The target is the galactose-specific lectin nattectin-like from Amia calva.

Target sequence: MKSLYLLCLVGTVAMASTTDLPDCAAGSCTARCPVWGFRHWRRVGRSCFHYFNTAKSFIQAELTCRAQRRSAHLASVHSRYEDRQIFLLISRSNRRNPRTWLGGFRFPQSNKFMWIDGSNWTYENWTPGNPNNEYLEEHCTEMNWSQNEKWNDHDCNNLKPFVCRFPLRRAEENKE

Starting minibinder sequence: MSEKDKVTEEEVDEYESQVKMALFILENNFPLEKQIELLKELYDQADDLYKKTDSKKAKKILKFIMDELEEKIENAEKAL

This is the structural model for those sequences.
């Protein structure tokens, strides 16, 4: 009986195609965002994520994220697990796996990338040979360049869909 | 300084564009202490480029950038 309630599995998602899943153990599967008004966002660990299938520049995408909620930004990525969940979020929404803005950028003349949400830059998943400085304008981070899930640096003025992220407040985490 | 180390007018034009984006990001996303740190880094970069270009036009652009950055640093330090 409990195996019929393995709510994090793709099979149970197919059964429940309505997007309303039974309760999942916190932090052990992706679920609906627990924040009122954001239930169409996906929870990954202690943050909520949403893919916007609207082409915008890096700056305009960031402004769109911030317009959803004050703590929302273009998505930072801090682990292979988060990286994978962001890829799946994109892929479920658009099966073409389009090149998609993440929240990474670098300042002029710098080889150090930063997350626009101010979180520490510790995890990377670059396509081999990237980042490079071939084009002086390539200092924003995209996912799904050449290889699915892999990152590339690209001109920040290009129009791409994007992923937003915001952290859950302590009260919103359901006491993990 | 070798010819390889010289900075072209086109490279300075590109740098100016990058600085505008960098200023937008830092002013809207970071606390004042971090803003000051990043502004000072941009100033040092602009100064380095100034020394590496022979173009009068490029030097004018970089001087304007450095003057703007100095003003922003002063204002941010006063606001602390």
């Amino acid at each position: 009986m409990k195996s019929l309630y393995l709510l994090c599995l793709v099979g149970t998602v197919a059964m429940a195609s309505t997007t309303d899943l039974p309760d999942c153990a916190a932090g052990s599967c992706t679920a609906r965002c627990p924040v009122w008004g954001f239930r169409h966002w996906r929870r990954v660990g202690r943050s909520c994520f949403h893919y916007f299938n609207t082409a915008k520049s890096f700056i305009q995408a960031e402004l769109t994220c911030r317009a959803q909620r004050r703590s929302a930004h273009l998505a930072s990525v801090h682990s292979r697990y988060e990286d994978r969940q962001i890829f799946l979020l994109i892929s479920r929404s658009n099966r073409r796996n389009p090149r998609t803005w993440l929240g990474g950028f670098r300042f002029p003349q710098s080889n150090k990338f930063m997350w626009i949400d101010g979180s520490n830059w510790t995890y990377e998943n670059w396509t081999p040979g990237n980042p490079n400085n071939e084009y002086l304008e390539e200092h924003c981070t995209e996912m799904n360049w050449s290889q699915n899930e892999k990152w590339n640096d690209h001109d920040c003025n290009n129009l791409k869909p994007f992923v937003c992220r915001f952290p859950l407040r302590r009260a919103e985490e359901n006491k993990e | 300084m070798s010819e390889k180390d010289k900075v072209t007018e086109e490279e300075v034009d590109e740098y100016e564009s990058q600085v505008k984006m960098a200023l937008f990001i830092l002013e809207n996303n970071f606390p004042l202490e971090k803003q000051i740190e990043l502004l000072k880094e941009l100033y040092d970069q602009a100064d380095d480029l100034y020394k590496k270009t022979d173009s009068k036009k490029a030097k004018k652009i970089l001087k304007f950038i450095m003057d703007e950055l100095e003003e922003k640093i002063e204002n941010a330090e006063k606001a602390l």

All structures and binding effects here are computed, and only experiments could confirm them.

## Candidate 1

Q: What do the binder swaps Leu26→Trp, in helix 1, and Phe30→Leu, in the following loop, do together?

A: They come out behind the starting design in the prediction. Leu26 rests on target Phe107, and Phe30 on target Phe105 and Met114. The candidate cannot be placed reliably, so crowding by tryptophan and lost aromatic packing are only possible explanations.

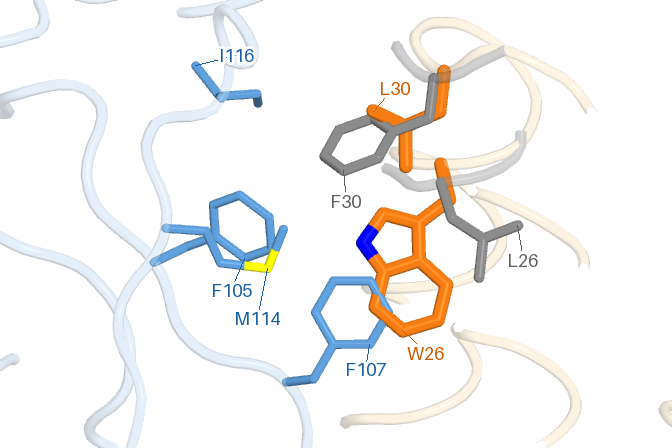
Leu26→Trp and Phe30→Leu overlaid on the parent's pose, with old side chains gray, new ones orange, and target Phe105, Phe107, Met114 and Ile116 blue. Dashes in these pictures mark polar contacts in a single prediction; the text goes by what most predictions agree on, which may be fewer bonds.

## Candidate 2

Q: What if Phe30→Leu is paired with Met21→Ser in helix 1?

A: This pair is also predicted to be harmful. Met21 covers target Ile59 and Cys156, a nonpolar patch that a short, polar serine would probably leave exposed. No dependable complex emerges, and either swap could be responsible.

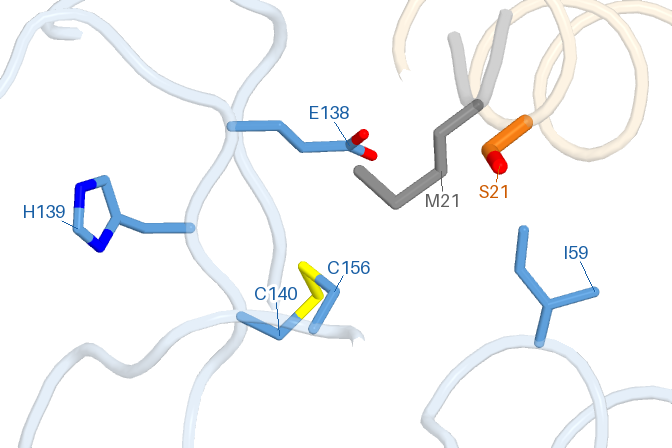
Met21→Ser beside target Ile59, Cys140 and Cys156.

## Candidate 3

Q: How do Val19→Ile and Asn29→Gln, each adding a carbon in helix 1, fare?

A: The prediction puts them behind the parent sequence. Val19 only grazes target Pro108, whereas Asn29 hydrogen-bonds to target Glu62 and the Ile116 backbone. Glutamine may carry its amide past those partners, but the new arrangement is uncertain and the swaps are not separated.

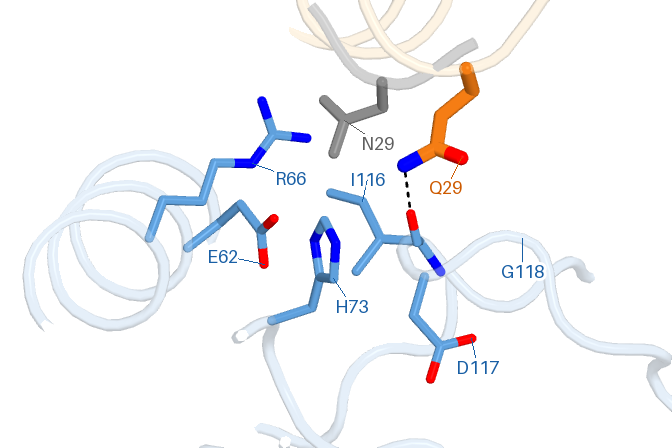
Asn29→Gln among target Glu62, Arg66, His73 and Ile116.

## Candidate 4

Q: What is the effect of Leu42→Val in helix 2?

A: It is predicted to be harmless but no gain, so the parent sequence stays. Leucine touches target Phe107 and Pro108, while the shorter valine reaches only Phe107. Elsewhere, a hydrogen bond to target Arg66 passes from the binder's Asn28 backbone to Asn29. Reaching Pro108 from position 42 appears dispensable here.

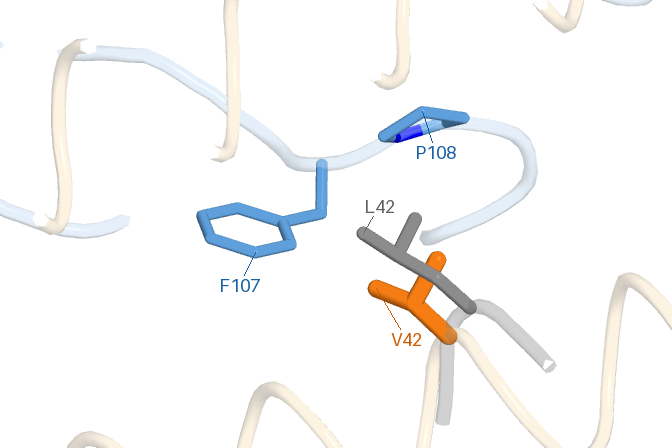
Leu42→Val next to target Phe107 and Pro108.

## Candidate 5

Q: What follows from Asn28→Phe and Phe30→Tyr, where helix 1 meets the loop?

A: The candidate comes out far ahead in the prediction and becomes the parent sequence. Phe28 lies against target Arg66, replacing a hydrogen bond from the Asn28 backbone. Tyr30 keeps target Met114, trades Phe105 for Gly118, and hydrogen-bonds to the Trp115 backbone. Aromatic rings pack well against arginine, and tyrosine's hydroxyl allows a bond that phenylalanine cannot make, so either swap may contribute.

Binder Phe24 also gains target Arg66, while binder Glu41 meets target Phe107 and forms a salt bridge with Lys112. Binder Ala22 and Leu26 leave target Phe107, and binder Ile25 leaves target Ile59.

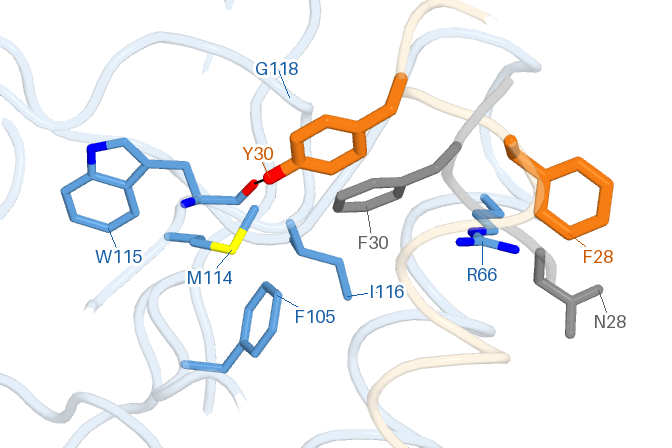
Asn28→Phe and Phe30→Tyr with target Arg66, Met114, Trp115 and Gly118.

## Candidate 6

Q: How does the new parent sequence respond to Asn29→Leu at the end of helix 1?

A: The swap is predicted to be very harmful. In this parent, Asn29 hydrogen-bonds to target His73 and the Ile116 backbone and touches Asp117. Leucine is similar in size, but its side chain cannot hydrogen-bond, which may explain why no convincing binding mode appears.

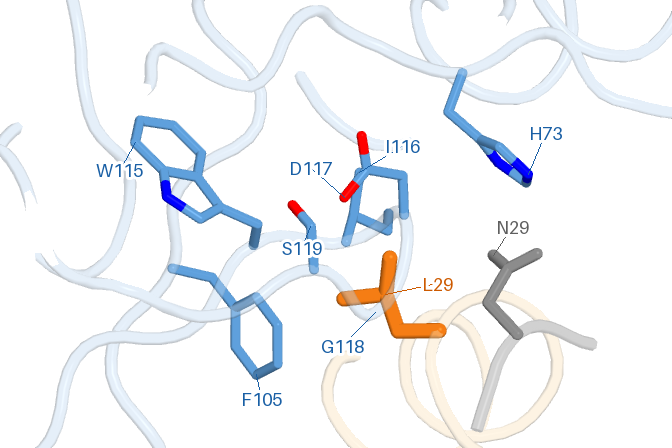
Asn29→Leu superimposed on the parent's pose, near target His73, Ile116 and Asp117.

## Candidate 7

Q: Where do Gln18→Phe and Val19→Leu, midway along helix 1, leave the design?

A: They leave it far behind in the prediction. Gln18 sits against target Pro108, which Val19 just brushes. The bulkier replacements may not fit, or position 18 may need a polar group. With the candidate's placement unresolved, the contacts cannot decide.

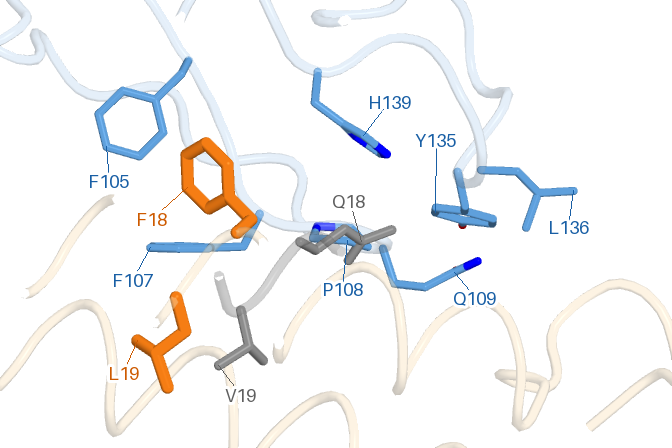
Gln18→Phe and Val19→Leu near target Phe105, Pro108 and His139.

## Candidate 8

Q: What happens with Tyr15→Glu and Asn29→Ile, both in helix 1?

A: Together they are predicted to be strongly harmful. Tyr15 leans on target Gln109, and glutamate replaces its ring with a charge. Isoleucine, like leucine, lacks the amide that suits target His73 and the Ile116 backbone. That loss might suffice, though there is no trustworthy structure to check.

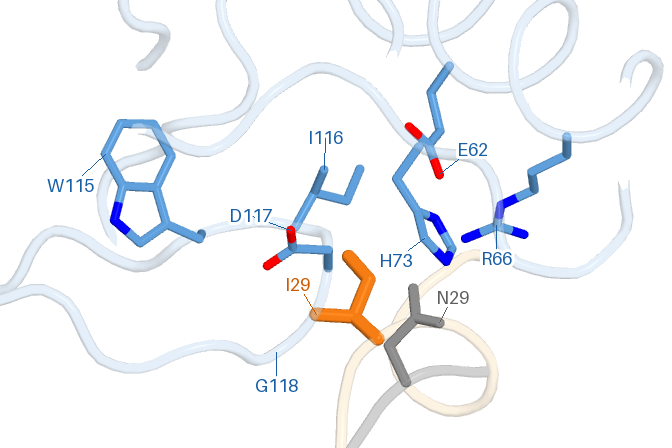
Asn29→Ile laid over the parent's pose, with target His73, Ile116 and Asp117.

## Candidate 9

Q: What does Gln18→His do on its own?

A: It is predicted to be helpful and is carried forward. Glutamine touches only target Pro108. Histidine keeps that contact, adds target Phe105 and His139, and hydrogen-bonds to His139 and the Arg106 backbone. A compact ring with polar nitrogens seems to suit a site offering both packing and hydrogen bonds. Nearby, binder Glu14 gains a hydrogen bond to target His139, and binder Val19 and Ala22 settle against target Pro108 and Phe105, respectively.

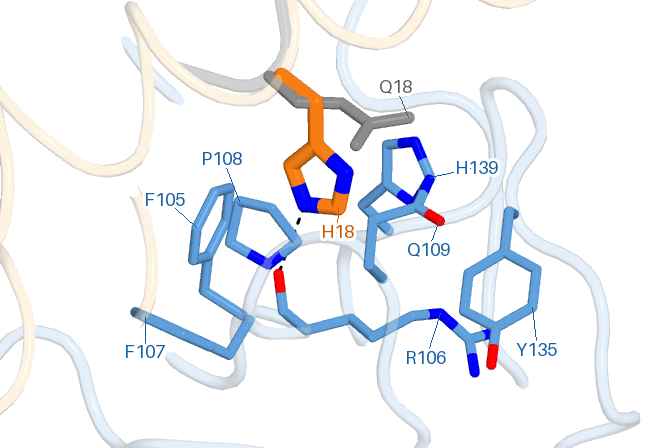
Gln18→His among target Phe105, Arg106, Pro108 and His139.

## Candidate 10

Q: How does Leu38→Phe in helix 2 compare with the parent sequence?

A: In the prediction it falls far behind. Leu38 lies against target Phe107. Two phenyl rings could stack in principle, yet the candidate finds no reliable position, suggesting that this spot lacks room for a larger, more rigid side chain.

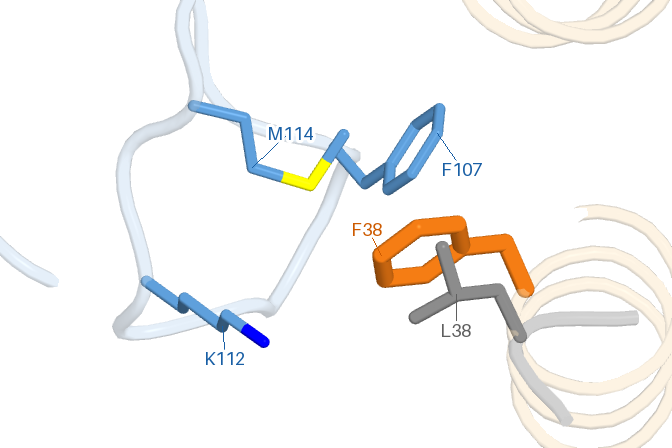
Leu38→Phe beside target Phe107, Lys112 and Met114.

## Candidate 11

Q: What if Ile25→Met in helix 1 accompanies Leu38→Phe?

A: The combination is predicted to be very harmful. Branched Ile25 nestles against target Phe105 and Ile116, and how the more flexible methionine would sit is unclear. Since Leu38→Phe causes a large setback alone, this says little about methionine.

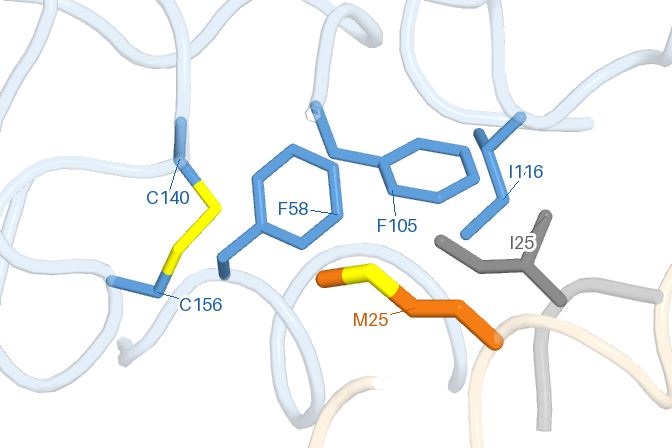
Ile25→Met near target Phe58, Phe105 and Ile116.

## Candidate 12

Q: What is the result of Phe28→Glu, late in helix 1?

A: It comes out far behind in the prediction. Phe28 rests on target Arg66, and although glutamate might be expected to form a salt bridge there, it makes no lasting target contact. Binder Val19 also loses target Pro108, while binder Ala22 regains target Phe107. A broad packing surface apparently serves position 28 better than an opposite charge.

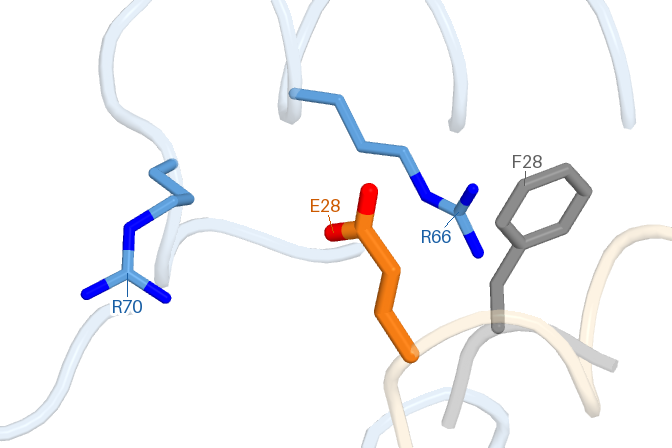
Phe28→Glu with target Arg66 and Arg70.

## Candidate 13

Q: How does Glu14→Lys in helix 1 fare alongside Leu38→Phe?

A: The prediction places this pair far behind. Glu14 hydrogen-bonds to target His139 but lies against the similarly charged Glu137. Lysine could relieve that repulsion, but the complex is too uncertain to show it, and Leu38→Phe could mask any benefit.

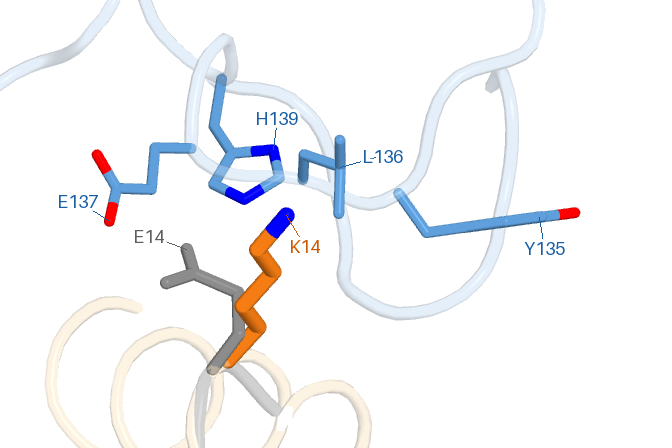
Glu14→Lys overlaid on the parent's pose, near target Glu137 and His139.

## Candidate 14

Q: What comes of Phe24→Leu in helix 1 with Leu42→Phe in helix 2?

A: The exchange is predicted to be highly harmful. Phe24 spans target Ile59, Leu63 and Arg66, while Leu42 meets target Phe107 and Pro108. Leucine may underfill the first site or phenylalanine overfill the second, but no well-defined complex distinguishes these possibilities.

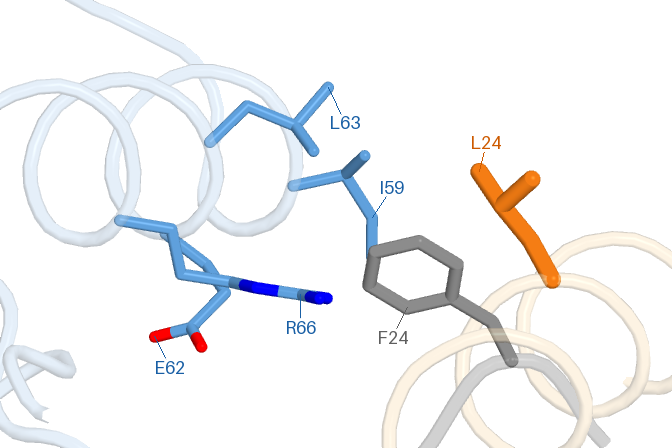
Phe24→Leu beside target Ile59, Leu63 and Arg66.

## Candidate 15

Q: What do Gln45→Trp and Leu49→Gln do in helix 2?

A: They put the candidate far behind in the prediction. Gln45 hydrogen-bonds to the backbone of target Pro108 and touches both Pro108 and Gln109, whereas Leu49 scarcely reaches Gln109. Replacing the amide with a bulky indole is a plausible cause, though neither swap is tested alone and the new contacts are unresolved.

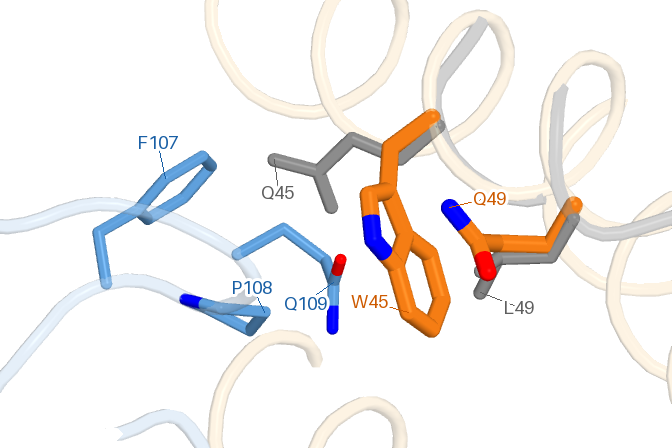
Gln45→Trp and Leu49→Gln superimposed on the parent's pose, with target Phe107, Pro108 and Gln109.

## Candidate 16

Q: How do Glu14→Arg and Leu23→Val in helix 1 affect the design?

A: They come out ahead in the prediction, and both are kept. Arg14 gives up glutamate's contacts with target Glu137 and His139 and forms no stable replacement. Position 23 holds no steady target contact before or after. Binder Leu38 gains target Met114, while binder His18 and Ala22 lose target Phe105. Relief of repulsion from Glu137 is a reasonable inference, but an indirect effect of Val23 cannot be excluded.

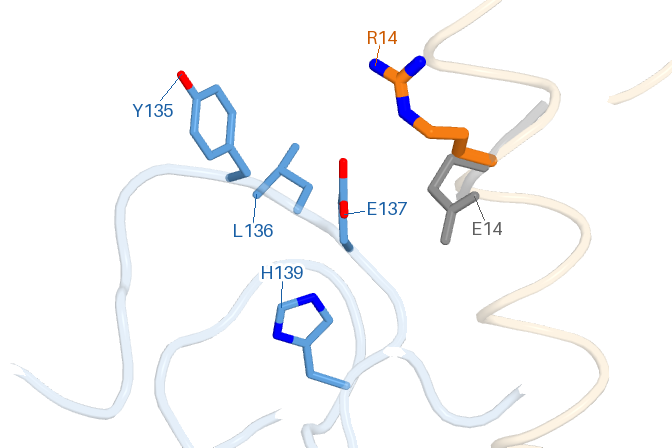
Glu14→Arg near target Leu136, Glu137 and His139.

## What the predictions favor

The best design is candidate 16, which carries Glu14→Arg, Gln18→His, Leu23→Val, Asn28→Phe and Phe30→Tyr. It comes out far ahead of the start in the prediction, with a confidently modelled interface.

Final sequence: MSEKDKVTEEEVDRYESHVKMAVFILEFNYPLEKQIELLKELYDQADDLYKKTDSKKAKKILKFIMDELEEKIENAEKAL

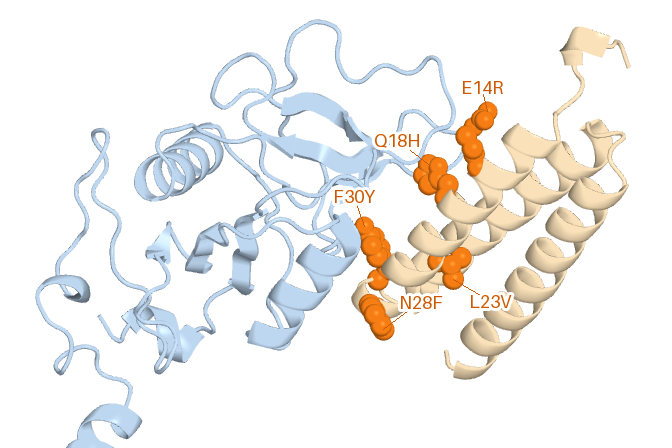
The whole final complex, with the target pale blue, the binder pale orange and side chains that differ from the start as orange spheres.

The predictions favor a binder with a closely fitted nonpolar face. On helix 1, Met21, Phe24 and Ile25 cover target Ile59, Phe105 and Ile116, and aromatic Phe28 lies against target Arg66. On helix 2, aliphatic Leu38 and Leu42 meet target Phe107, with valine tolerated at 42 in the starting design.

Around that face, they favor side chains that hydrogen-bond to the target's backbone: binder His18 to Arg106, Asn29 to Ile116, Tyr30 to Trp115 and Gln45 to Pro108. Binder Ser17 adds a hydrogen bond to target Glu138, and binder Glu41 a salt bridge to target Lys112.

Single swaps argue most clearly against leucine at binder position 29, glutamate at 28 and phenylalanine at 38. Paired swaps suggest, less firmly, keeping an aromatic ring at 30 and avoiding a negative charge at 14, next to target Glu137.